Design review of a nanobody against 5-carboxymethyl-2-hydroxymuconate isomerase

The target was 5-carboxymethyl-2-hydroxymuconate isomerase from Betaproteobacteria, and the site was a largely helical face with an adjoining loop. All structures and binding outcomes described here were predicted by computer, and none was measured.

Target sequence: MPHLSLEYTQNLNGFDAAKALRGLGQAMFDSGLFGESDIKSRAQCLATYLIGTTDTDTAFAHVQVSLLSGRSDEQKKRLGAQLIAALQATLPAGHGPVQLTVDVRDMDRDCYAKQVLPA

Starting nanobody: QVQLVESGGGMVQPGGSLRLSCAASGFTSDDRLMSWVRRAPGKGPEWVSTIVIFIGYTSYADSVKGRFTISRDNAKNTLYLQMNSLKPEDTALYYCATADLGSESGPYHWGQGTQVTVSS

Here is the predicted structure of the unmutated complex.
Amino acid sequence: MPHLSLEYTQNLNGFDAAKALRGLGQAMFDSGLFGESDIKSRAQCLATYLIGTTDTDTAFAHVQVSLLSGRSDEQKKRLGAQLIAALQATLPAGHGPVQLTVDVRDMDRDCYAKQVLPA
Amino acid sequence: QVQLVESGGGMVQPGGSLRLSCAASGFTSDDRLMSWVRRAPGKGPEWVSTIVIFIGYTSYADSVKGRFTISRDNAKNTLYLQMNSLKPEDTALYYCATADLGSESGPYHWGQGTQVTVSS
């Protein structure tokens, strides 16, 4: 079951994290790899950040996706491309310099546990 | 060596149209995304549009949706941006950019840009 984490720097003024998670979630669903209700996402605004050793002016946003093992490298590469494009589309007007990254990682299918407690 | 050369900029009146071109060389674009980014006077870079080559996916900044169209001619390795209904706020230096997907170097390559000026 996929988990998506978005981290972004607070100097990314006007960034709407809720809108971003909806756009990223839609890209996850459109990939065809996941059931919609299985996609779980969260975002965190970073108050302390640095690029390199001195750059506090450039923003960054990083998406990490953890998914169950068994997808091919090509499927994961295509998912990463969809997520970068979706993340770009969430940038606010006048966003300025920003670095965007996506990492797609396997979780061990044999070690993943899930429980659903229905209404 | 990756090279990107933008062209097609110029001066137009509000409501006018331009088509920007980005001639790309030094790579095949099968596994790439390509983007248009602009820099208005006194402002930082602003993402405009992206195409993900291998799936044909396109996306646009809200400020240009319905007015701009990104496209690519794979045979000519050329990226286009058709800009219609231009507004003074579209005045900027327009760059095309690309990066390899899955590359550890992750280099974004940028051209020198082409100037678009929208004024009466």

In the starting model, the binder's CDR2 lay along the target helix carrying Arg78, Ala81, Gln82, Ala85 and Gln88, while its framework met the target loop around His95. Each variant was made from, and compared with, the best design so far, called the template.

The first edit, V52I, enlarged a CDR2 valine that only grazed target Ala81 and Ala85. With this edit, the binder was predicted to hold the target more loosely. No reliable pose emerged, so contacts could not explain the loss, and the template stayed.

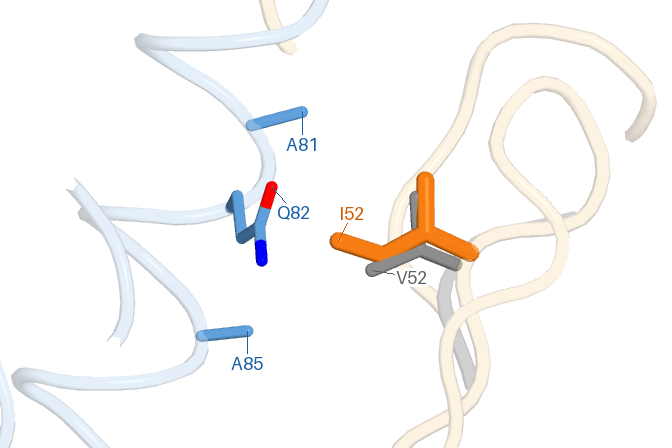
V52I beside target Ala81, Gln82 and Ala85, with the old side chain gray, the new one orange and target residues blue. Each close-up shows one of several predicted models, with close polar atoms joined by dashes; a bond that most other predictions lack is treated as absent in the text.

D31E lengthened a CDR1 aspartate that sat near the like charge of target Glu74. The predicted effect on binding was an improvement, and the variant became the template. Glu31 packed against target Lys77 and formed a salt bridge with it, while binder Ser59 gained a hydrogen bond to the backbone of target Ala85. The extra methylene probably let the acid reach a positive partner.

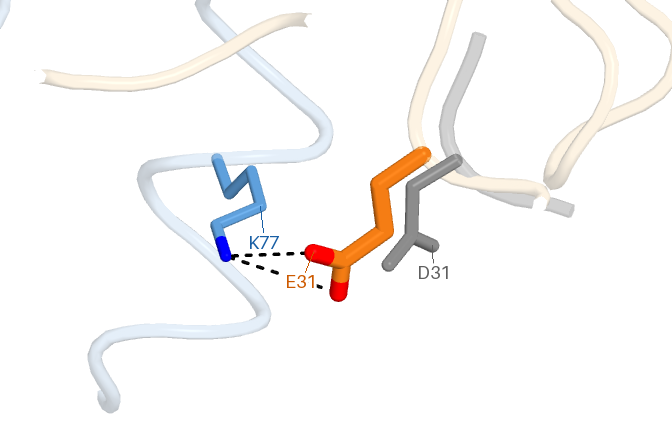
D31E beside target Lys77.

V52I was then made in the new template, where Val52 rested against target Ala81. The prediction for this variant was a large loss in affinity, and it was dropped. The binder could not be placed with confidence, possibly because the helix left no room for another carbon.

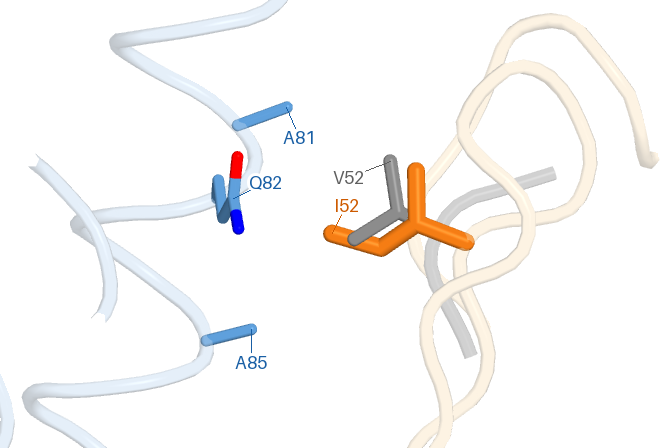
V52I with target Ala81, Gln82 and Ala85.

S105D put a negative charge on a CDR3 position whose serine had no consistent target contact. Versus the template, it was predicted to bind about equally well, and it was not kept. The aspartate found no lasting partner either, which likely explains the indifference.

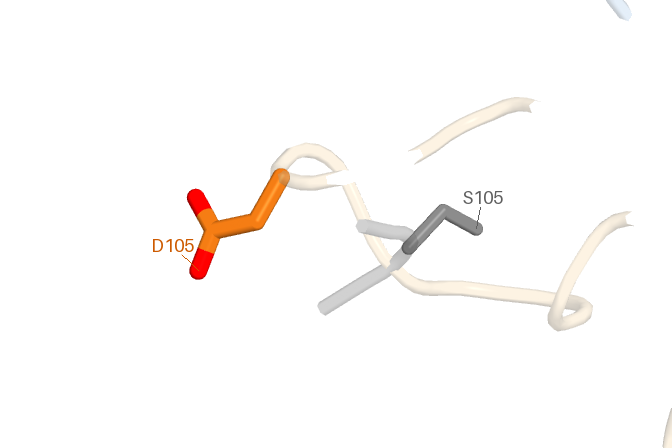
S105D, with the old binder laid onto the new pose and no target residue near enough to draw.

T50P replaced a CDR2 threonine that lay against target Gln88 and hydrogen-bonded to it. Its computed affinity came out far ahead, making this variant the template. Pro50 packed against target Ala85 and Ala89, and binder Ser35 now hydrogen-bonded to Gln88. Binder Leu33 shifted from target Ile84 to Ala85, and the backbone hydrogen bond of binder Pro45 moved from target Gly96 to Gly94. The compact nonpolar ring probably suited the alanine methyl groups and let the binder settle differently.

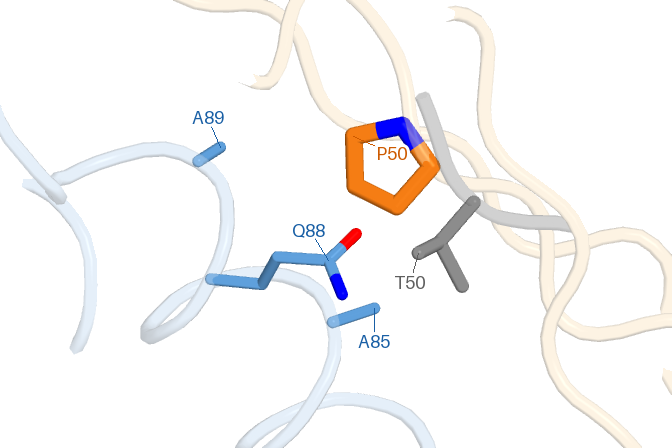
T50P with target Ala85, Gln88 and Ala89.

Y57L exchanged a CDR2 tyrosine, which touched target Gln82 and Ala85, for leucine. Carrying this edit, the binder was expected to bind much more loosely, so the tyrosine stayed. Leu57 reached only Gln82, and losses elsewhere included the bond from binder Ser35 to target Gln88. Leucine may have been too short to cover the surface that the flat ring did.

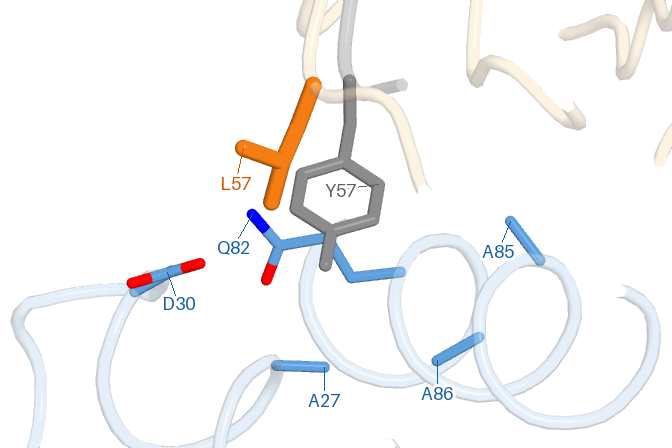
Y57L with target Ala27, Asp30, Gln82, Ala85 and Ala86.

L33Q introduced an amide in CDR1, where leucine had rested on target Ala85. The modelled effect was a large reduction in binding, and the template was unchanged. No dependable pose was found. One plausible cause is the cost of burying a polar group against a methyl that cannot hydrogen-bond to it.

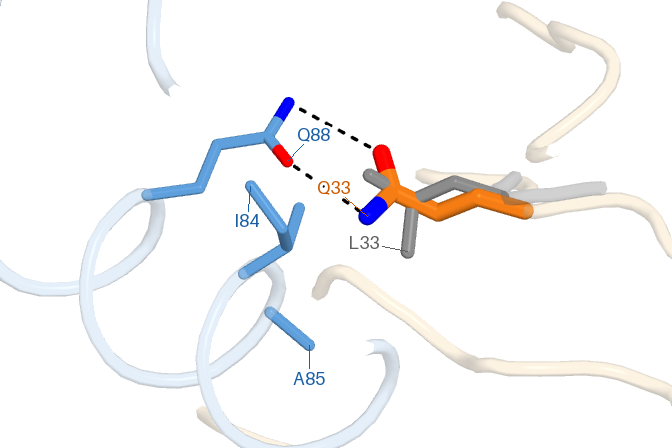
L33Q with target Ile84, Ala85 and Gln88.

S59F placed an aromatic ring in CDR2, where serine had just brushed target Ala85, Ala86 and Ala89. This variant showed a predicted gain in affinity and became the template. Phe59 packed against target Ala86 and Ala89 and reached Gly23 and Gln26 on a neighboring helix. Binder Tyr57 left target Ala85 and gained packing and a hydrogen bond with target Asp30. The new ring seems to have filled a space between the helices that serine left open.

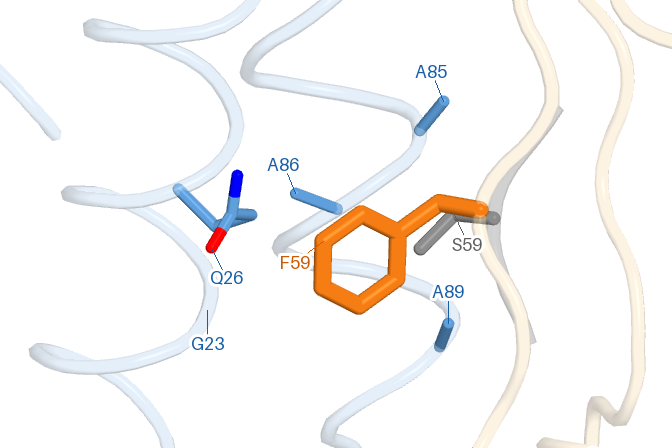
S59F with target Gly23, Gln26, Ala85, Ala86 and Ala89.

P50T restored the original threonine in place of the proline on target Ala85 and Ala89. Against the template, it was predicted to bind far worse, and proline was retained. The complex had no trustworthy pose, but the result suggested that proline still mattered with Phe59 present.

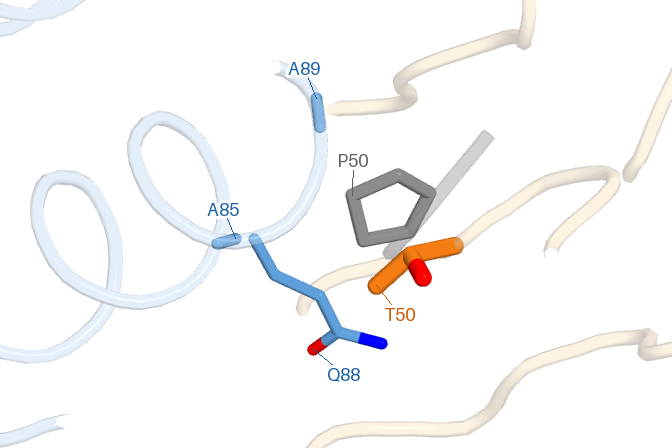
P50T with target Ala85, Gln88 and Ala89.

L33H substituted histidine for the binder leucine touching target Ala85. Its predicted affinity fell far behind the template's, and it was set aside. The binder's placement was uncertain. Histidine, like glutamine, is more polar than leucine and differently shaped, and either property could have spoiled the fit.

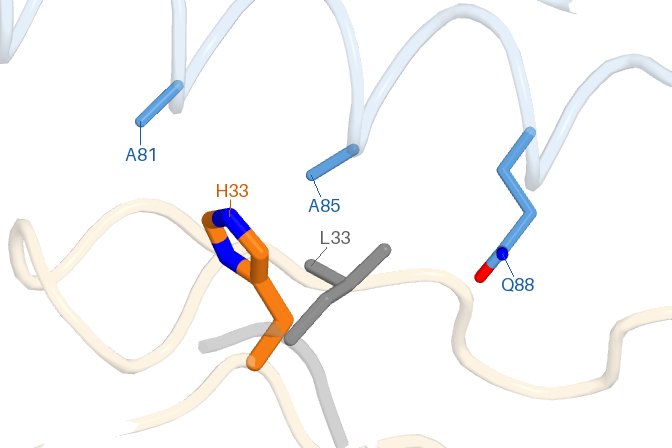
L33H laid onto the earlier design's pose, with target Ala81, Ala85 and Gln88.

V52L put a longer side chain where the binder's valine met target Ala81. With leucine there, the binder was modelled as binding more loosely, so valine remained. Leu52 touched target Ala81 and Gln82, but binder Ser35 lost its bond to target Gln88 and binder Phe54 came off target Lys77. The added bulk may have nudged the binder out of position.

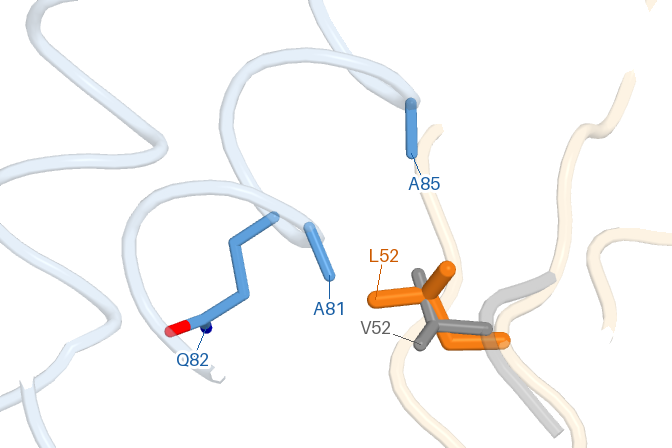
V52L with target Ala81, Gln82 and Ala85.

Y57T shortened the binder tyrosine, which by now touched target Ala27, Asp30 and Gln82 and hydrogen-bonded to Asp30. The computed effect on binding was a steep reduction, and the edit was discarded. Thr57 hydrogen-bonded to Gln82, but binder Phe59 lost target Gly23 and Ala89, and binder Ser35 lost its bond to target Gln88. As with leucine, the missing reach of the ring was the likely cause.

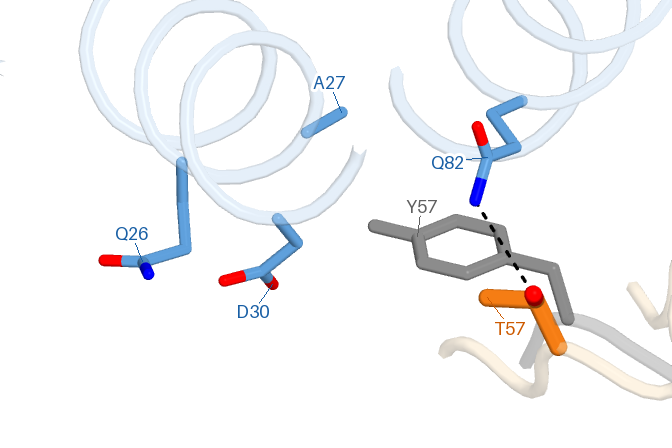
Y57T with target Gln26, Ala27, Asp30 and Gln82.

P50Q swapped the binder proline on target Ala85 and Ala89 for a flexible amide. This variant registered a large loss in predicted affinity and was not carried forward. Gln50 hydrogen-bonded to target Gln88 and the backbone of Ala85, while binder Trp47, Phe59 and Asp62 lost packing against target His95, Gly23 and Lys19, respectively. As with threonine, hydrogen bonding apparently could not replace proline's compact fit.

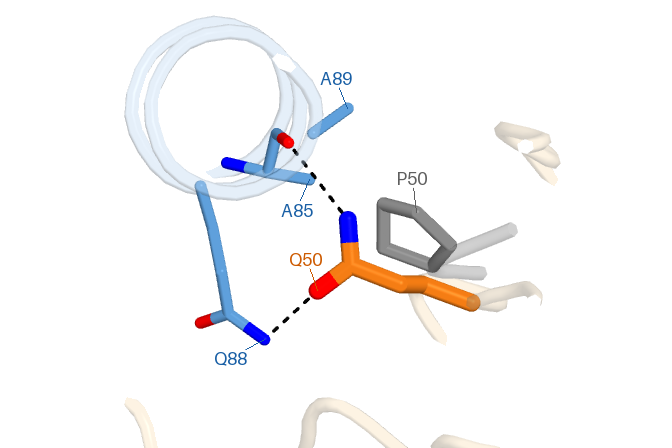
P50Q with target Ala85, Gln88 and Ala89.

V52W set tryptophan in place of the binder valine on target Ala81. Compared with the template, it was expected to bind far worse, and the template stood. No pose could be trusted, though crowding would fit the results for all three larger residues tried here.

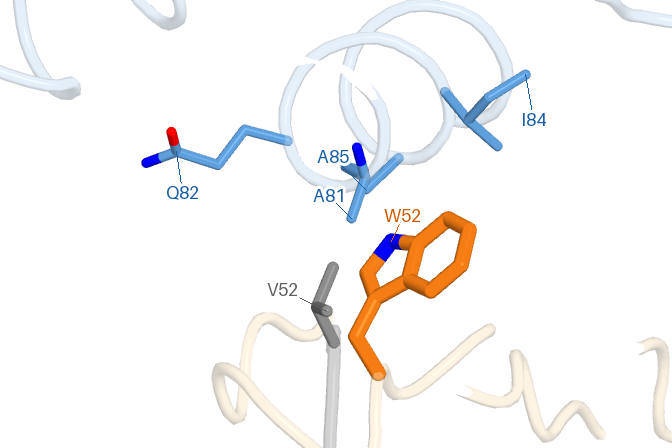
V52W with target Ala81, Gln82, Ile84 and Ala85.

L101W enlarged a CDR3 leucine in glancing contact with target Ala81 and Ile84. Its modelled affinity came out far behind, and leucine was kept. Trp101 packed against target Gly80, Ala81 and Ile84, but binder Leu33 lost target Ala85 and binder Ser35 lost its bond to target Gln88. The indole may have gained its contacts by propping nearby residues away from the helix.

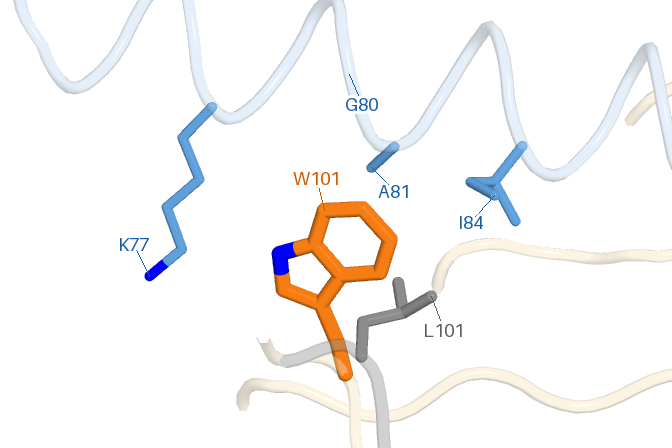
L101W with target Lys77, Gly80, Ala81 and Ile84.

I55Q replaced a CDR2 isoleucine lying against target Arg78 and Gln82. With glutamine there, the binder was predicted to bind much more loosely, and the edit was dropped. Gln55 kept only Arg78, binder Phe54 shifted from target Lys77 to Arg78, and binder Ser35 again lost its bond to target Gln88. Isoleucine probably suited the hydrocarbon stems of its polar neighbors better than an amide did.

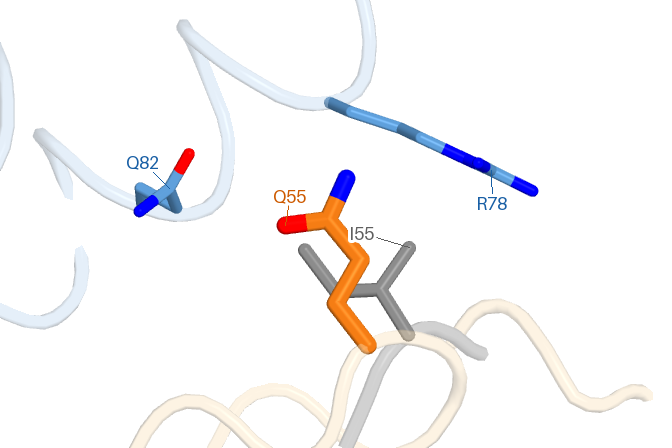
I55Q with target Arg78 and Gln82.

The best design was D31E+T50P+S59F, which had a confidently modelled interface and was predicted to bind far better than the starting nanobody.

Final sequence: QVQLVESGGGMVQPGGSLRLSCAASGFTSDERLMSWVRRAPGKGPEWVSPIVIFIGYTFYADSVKGRFTISRDNAKNTLYLQMNSLKPEDTALYYCATADLGSESGPYHWGQGTQVTVSS

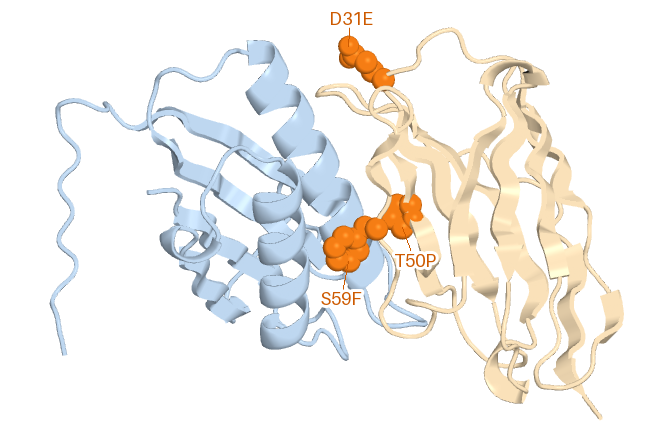
The whole final complex, with the target pale blue, the binder pale orange and the side chains of D31E+T50P+S59F as orange spheres.

The predictions favored a close nonpolar fit over target Ala81, Ala85 and Ala89, supplied by binder Leu33, Pro50 and Val52. Beside that core, they favored aromatic rings spanning two target helices, with binder Tyr57 reaching target Asp30 and binder Phe59 reaching target Gly23 and Gln26. They also preferred a hydrophobic binder Ile55 against target Arg78 and Gln82, and an acid at binder position 31 long enough to pair with target Lys77. Binder Ser35 and Tyr108 hydrogen-bonded to target Gln88, binder Phe54 covered target Lys77 and Ala81, and framework Pro45, Glu46 and Trp47 met the target loop from Ala93 to His95, although none of these positions was varied.

The predictions disfavored polar replacements at binder positions 33, 50 and 55, smaller nonaromatic residues at 57, and added bulk at 52 or 101. New contacts at an edited position were a poor guide when established ones disappeared elsewhere, and the bond from binder Ser35 to target Gln88 was often missing in variants predicted to bind more weakly.